Client: The target is the FecR/PupR family sigma factor regulator from Pseudomonas aeruginosa.

Target sequence: MNSPQEQQQIRQQGAEWAIRLDGGDLDRSRREALDGWLAADPRHPAALALAQRTWKQLGSLAEPRTMVQTPASGGCSSR

Starting nanobody: EVQLVESGGGLVQPGGSLRLSCAASGRTIRNYAMAWYRQAPGKGRELVAGIADTGVAKYADSVKGRFTISRDNAKNTLYLQMNSLRPEDTAVYYCVAIDVSALLYSDSVSEDDIYWGQGTLVTVSS

Consultant: All structures and binding outcomes here are computed predictions, untested by experiment.

Client: For the first round, is the nanobody with Thr54Val a stronger binder, a weaker one, or unchanged?

Consultant: Stronger, by prediction. In CDR2, valine keeps threonine's packing against target Arg11 and Gln12 and its backbone hydrogen bond to Gln12, and also reaches Gln8. A methyl in place of the hydroxyl probably suits the carbon stretches of those side chains. This becomes the template, the best design so far, on which new mutations are made and judged.

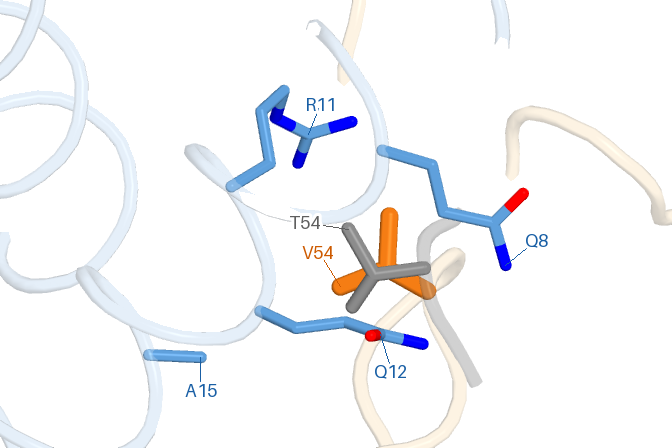
Thr54Val beside target Gln8, Arg11 and Gln12, with the old side chain gray, the new one orange and target residues blue. Each close-up shows one of several predicted models, with close polar atoms joined by dashes; the text counts only contacts that most of the models share.

Client: Suppose Gly50Glu, Val56Ile and Leu103Gly are present. Is it a poorer binder?

Consultant: Yes, predicted poorer. Binder Glu50 brings a charge against the target's hydrophobic Trp55 and Leu58, while binder Ile56 keeps valine's partners. In CDR3, Gly103 gives up leucine's contacts with target Arg53 and Thr54 and only grazes Gln57. Either the charge or the lost packing could be responsible.

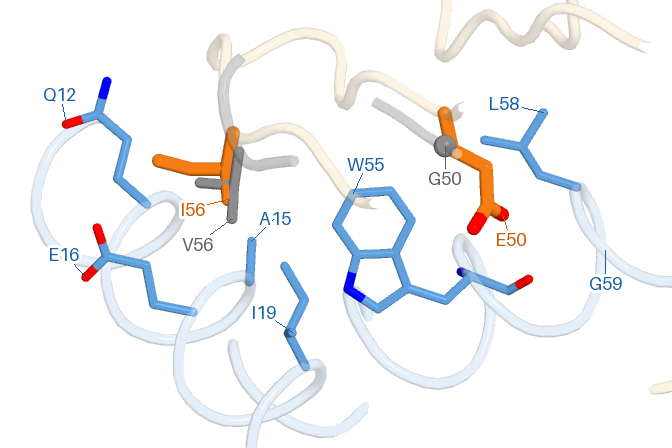
Val56Ile and Gly50Glu with target Gln12, Ala15, Glu16, Trp55 and Leu58.

Client: Is binding gained or reduced with Ala35Leu and Ile51Asp?

Consultant: Greatly reduced, in the prediction. Both original residues only brush target Trp55 or Leu58, and the mutant cannot be placed reliably on the target. Added bulk and a potentially buried charge may disturb the nanobody's own fold.

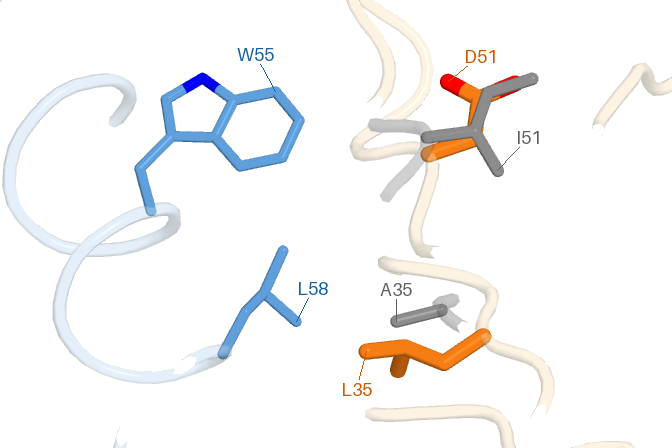
Ala35Leu and Ile51Asp near target Trp55 and Leu58.

Client: Does Ala52Gly loosen the binder's hold?

Consultant: Yes, the modelled hold weakens. This CDR2 alanine rests against target Trp55, which glycine scarcely reaches. Even a methyl seems useful beside that ring, though glycine's flexibility could also matter.

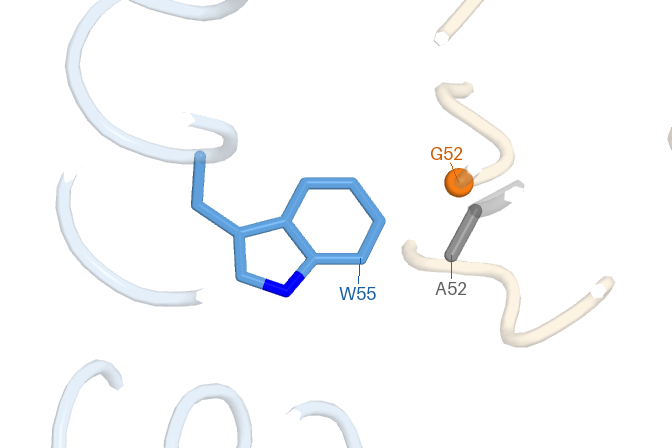
Ala52Gly beside target Trp55.

Client: How would you classify Met34Leu with Lys58Arg: stronger, weaker or unchanged?

Consultant: Essentially unchanged in predicted binding, so the template stays. Arginine reproduces lysine's salt bridge to target Asp22 and its packing against Ile19 and Trp55. Binder position 34 hardly meets the target either way.

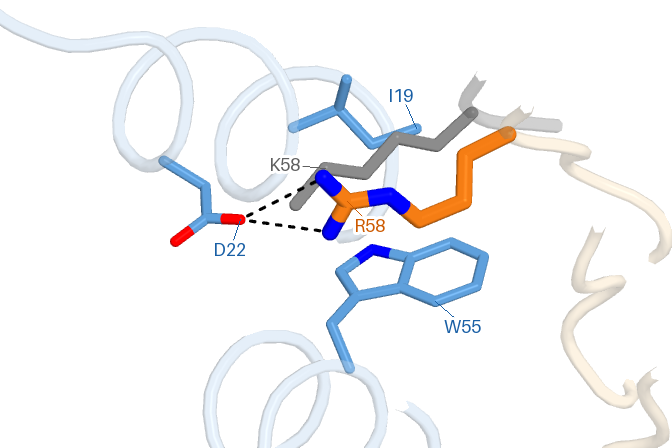
Lys58Arg with target Ile19, Asp22 and Trp55.

Client: If Ala35Ile and Asp53Trp are present, does binding suffer?

Consultant: Yes, it is predicted to suffer badly, and no reliable bound arrangement emerges. Tryptophan cannot replace the salt bridge from binder Asp53 to target Arg11, and isoleucine may crowd binder position 35. Their effects cannot be separated.

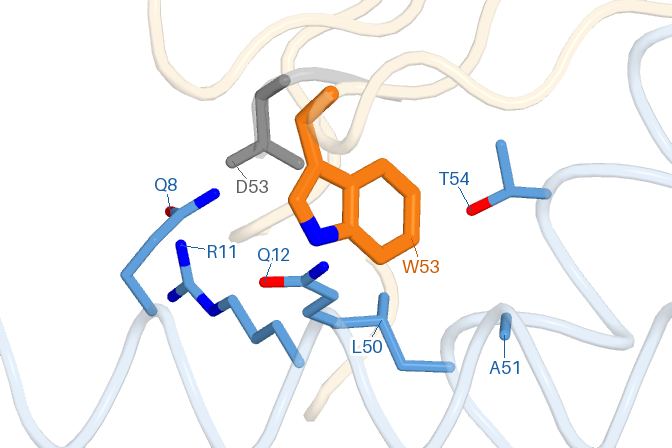
Asp53Trp with target Gln8, Arg11, Gln12 and Thr54.

Client: Does Leu103Asp bring a gain or a reduction?

Consultant: A large predicted reduction. Leucine lies against target Arg53, Thr54 and Gln57, with a backbone hydrogen bond to Arg53. Aspartate makes no lasting contact, and the binder shifts. Despite the nearby arginine, this patch apparently prefers hydrophobic bulk to a negative charge.

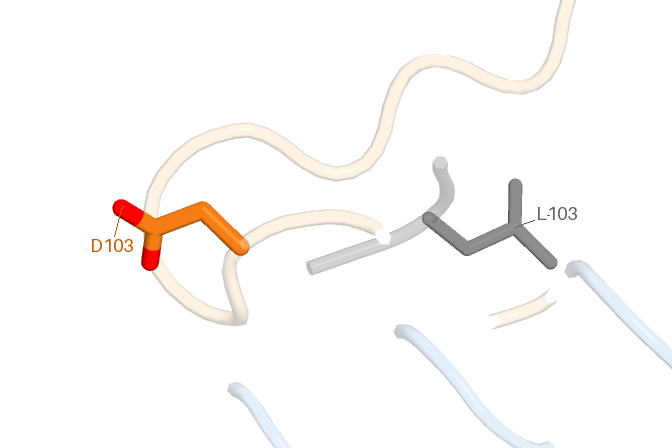
Leu103Asp, with the old binder laid onto the new pose and no target residue close enough to draw.

Client: Do Val54Thr, Val100Ile and Val109Ile weaken the hold?

Consultant: Yes, the computed hold is far weaker. Binder Thr54 loses target Gln8 and the backbone bond to Gln12. In CDR3, Ile100 moves from target Leu50 to target Thr54, and binder Ile109 trades a backbone bond to target Gln57 for packing. Undoing the first round's mutation probably contributes.

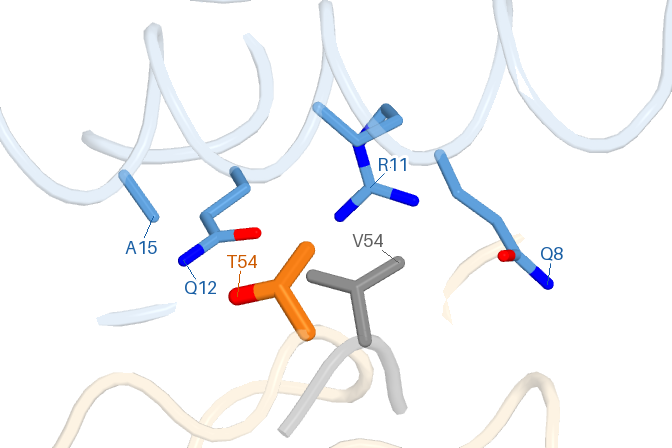
Val54Thr beside target Gln8, Arg11 and Gln12.

Client: Where do Ala35Pro, Gly50Pro and Asp107Leu fall: stronger, weaker or no change?

Consultant: Much weaker, as modelled. Both prolines press against target Leu58, and binder Leu107 still meets target Arg53. However, the binder's framework Tyr37 loses hydrogen bonds to the target backbone at Gly59, Leu61 and Ala62. The prolines may distort the strands supporting it.

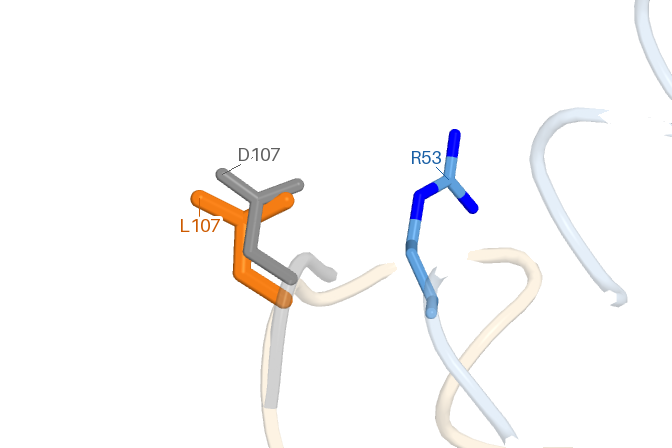
Asp107Leu beside target Arg53.

Client: Suppose the template carries Val54Leu, Lys58Leu and Leu104Gln. Is it poorer?

Consultant: Yes, far poorer by prediction. Binder Leu54 keeps its packing but loses the backbone bond to target Gln12, and binder Leu58 loses the salt bridge to target Asp22. Binder Gln104 sets a polar group by the target's greasy Leu50. Any of these might contribute.

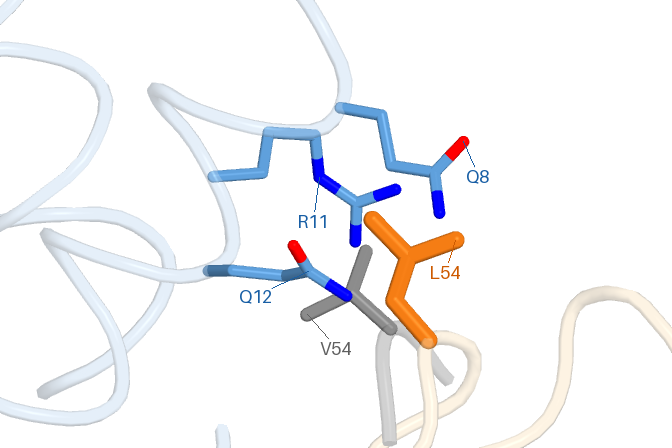
Val54Leu with target Gln8, Arg11 and Gln12.

Client: Is binding gained or reduced with Lys58Val and Ala102Ile?

Consultant: Gained, the prediction says, and both join the template. Binder Val58 still lies against target Ile19 and Trp55, so the lost salt bridge to Asp22 appears dispensable. Binder position 102 has no stable target contact before or after, while framework Arg45 gains a backbone-to-backbone bond with target Glu63. Neither mutation can take sole credit.

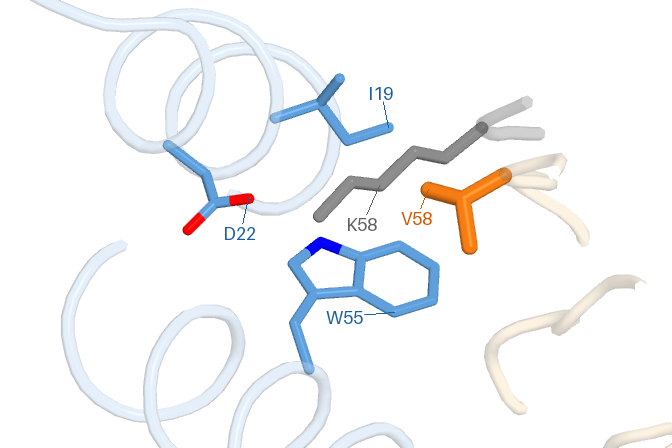
Lys58Val with target Ile19, Asp22 and Trp55.

Client: Does Ser108Thr reduce the binder's grip?

Consultant: No, the expected grip is about the same. Threonine settles against target Gln57, which this CDR3 serine only skims, but the extra contact brings no clear benefit. The template keeps serine.

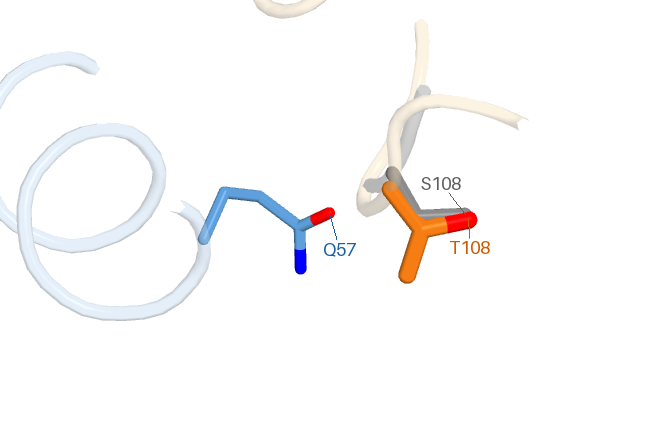
Ser108Thr beside target Gln57.

Client: Sort Ser108Thr, Asp113Glu and Ile114Val together: stronger, weaker or no change?

Consultant: No real predicted change, and none is kept. Binder Thr108 again meets target Gln57, binder Val114 still covers target Leu61, and binder position 113 stays uninvolved. Framework Arg45 loses its hydrogen bonds to target Leu61 and Glu63, seemingly at little net cost.

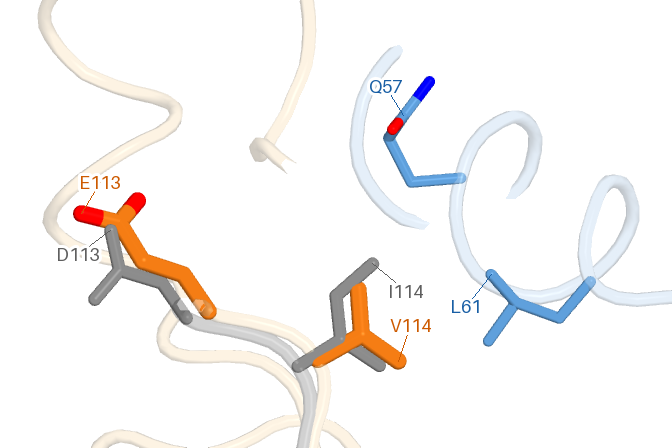
Ile114Val and Asp113Glu with target Gln57 and Leu61.

Client: Would Ala52Leu, Val56Thr and Asp107Gly make a poorer binder?

Consultant: Yes, a much poorer one in the model. Binder Leu52 extends beyond target Trp55 to Ala15 and Thr54. Binder Thr56, though, loses target Gln12, Glu16 and Trp55 while picking up Ile19, and Gly107 may slacken CDR3. Those changes could outweigh the added packing, or leucine itself may fit badly.

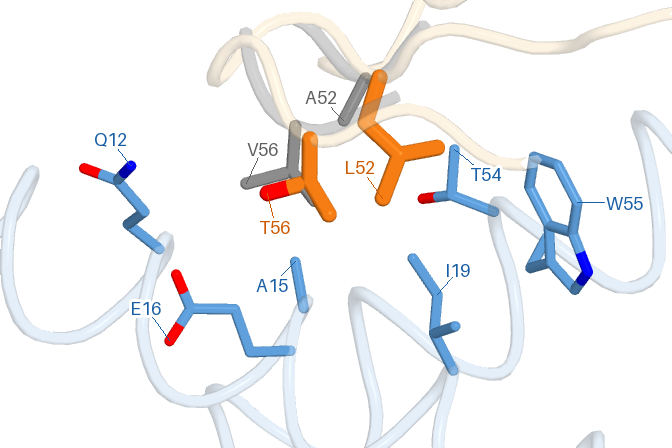
Val56Thr and Ala52Leu with target Gln12, Ala15, Glu16, Ile19, Thr54 and Trp55.

Client: With Ala52Phe, Val58Ser and Tyr105His, does binding rise or fall?

Consultant: Predicted binding rises, and all three enter the template. Where alanine meets only target Trp55, phenylalanine spans Ala15, Ile19, Ala51, Thr54 and Trp55, a largely hydrophobic patch formed by two helical stretches. Binder Ser58 keeps valine's partners, and binder position 105 still has no settled contact. The ring is a plausible cause, but this round does not isolate it.

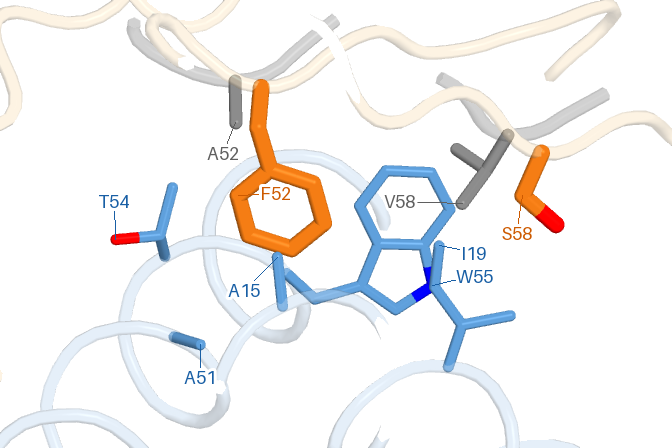
Ala52Phe and Val58Ser with target Ala15, Ile19, Ala51, Thr54 and Trp55.

Client: Do Met34Val, Ser58Leu and Val109His lessen the hold?

Consultant: Yes, the predicted hold drops sharply. Binder His109 loses valine's backbone bond to target Gln57, which may matter. Binder Leu58 meets target Ile19 and Trp55 as serine does, and binder position 34 stays marginal, so their contacts explain little.

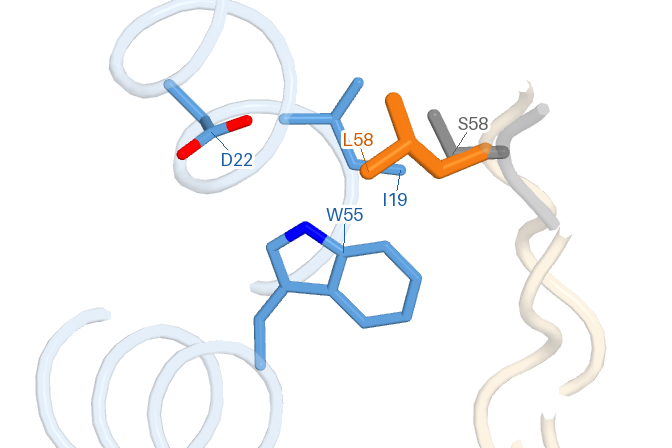
Ser58Leu with target Ile19, Asp22 and Trp55.

Client: Is the binder stronger, weaker or unchanged with Phe52Gly and Ser106Tyr?

Consultant: Far weaker, by prediction. Glycine leaves only a faint touch on target Trp55, and binder Tyr106 loses serine's backbone bond to target Arg53. Uncovering the hydrophobic patch probably hurts, consistent with the earlier glycine at binder position 52.

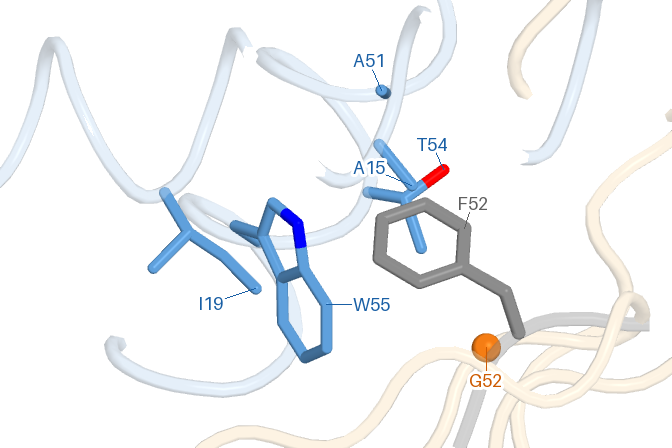
Phe52Gly with target Ala15, Ile19, Ala51, Thr54 and Trp55.

Client: Suppose Ile98Val and Ser106Gln are present. Is binding poorer?

Consultant: No, it is predicted to be about as good, and the template stands. In CDR3, the smaller Val98 still sits against target Gln57 and Leu58. Binder Gln106 preserves the backbone bond to target Arg53, which may be why it is tolerated.

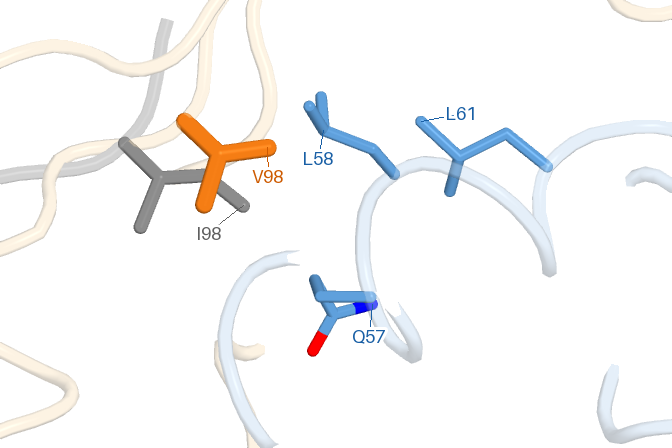
Ile98Val with target Gln57, Leu58 and Leu61.

Client: Which design is best overall?

Consultant: The one carrying Ala52Phe, Thr54Val, Lys58Ser, Ala102Ile and Tyr105His relative to the start. It is predicted to bind far better than the original, with a confidently modelled interface.

Final sequence: EVQLVESGGGLVQPGGSLRLSCAASGRTIRNYAMAWYRQAPGKGRELVAGIFDVGVASYADSVKGRFTISRDNAKNTLYLQMNSLRPEDTAVYYCVAIDVSILLHSDSVSEDDIYWGQGTLVTVSS

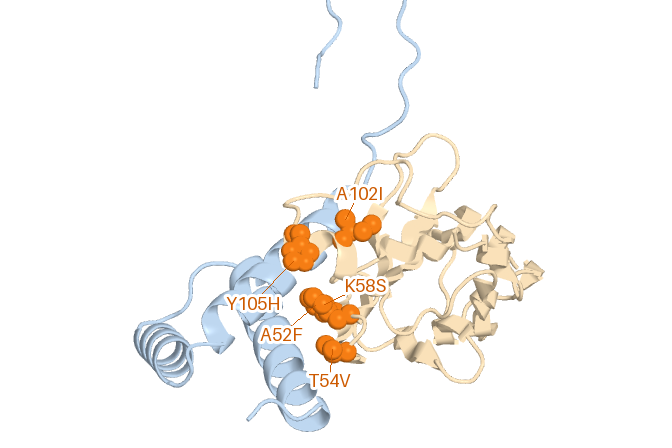
The whole final complex, with the target pale blue, the binder pale orange and side chains that differ from the start as orange spheres.

Client: What does this target want from a binder?

Consultant: In CDR2, the predictions favor an aromatic Phe52 over the target's Ile19 and Trp55 patch, compact valines at 54 and 56 along the helix bearing target Gln12, and an acidic Asp53 facing target Arg11. Binder position 58 can be small and uncharged.

In CDR3, they favor hydrophobic side chains: Leu103 against target Thr54 and Gln57, Val100 and Leu104 against target Leu50, and isoleucine or valine at 98 and 114 against target Leu58 and Leu61. They also favor preserving backbone bonds from binder positions 106 and 109 to target Arg53 and Gln57, and framework Tyr37's bonds to the target backbone.

They argue most directly against glycine at binder position 52 and aspartate at 103. Larger residues or proline at 35, replacements at 50 or 109, and leucine at 58 also look risky in the binder, although each appears only alongside other mutations.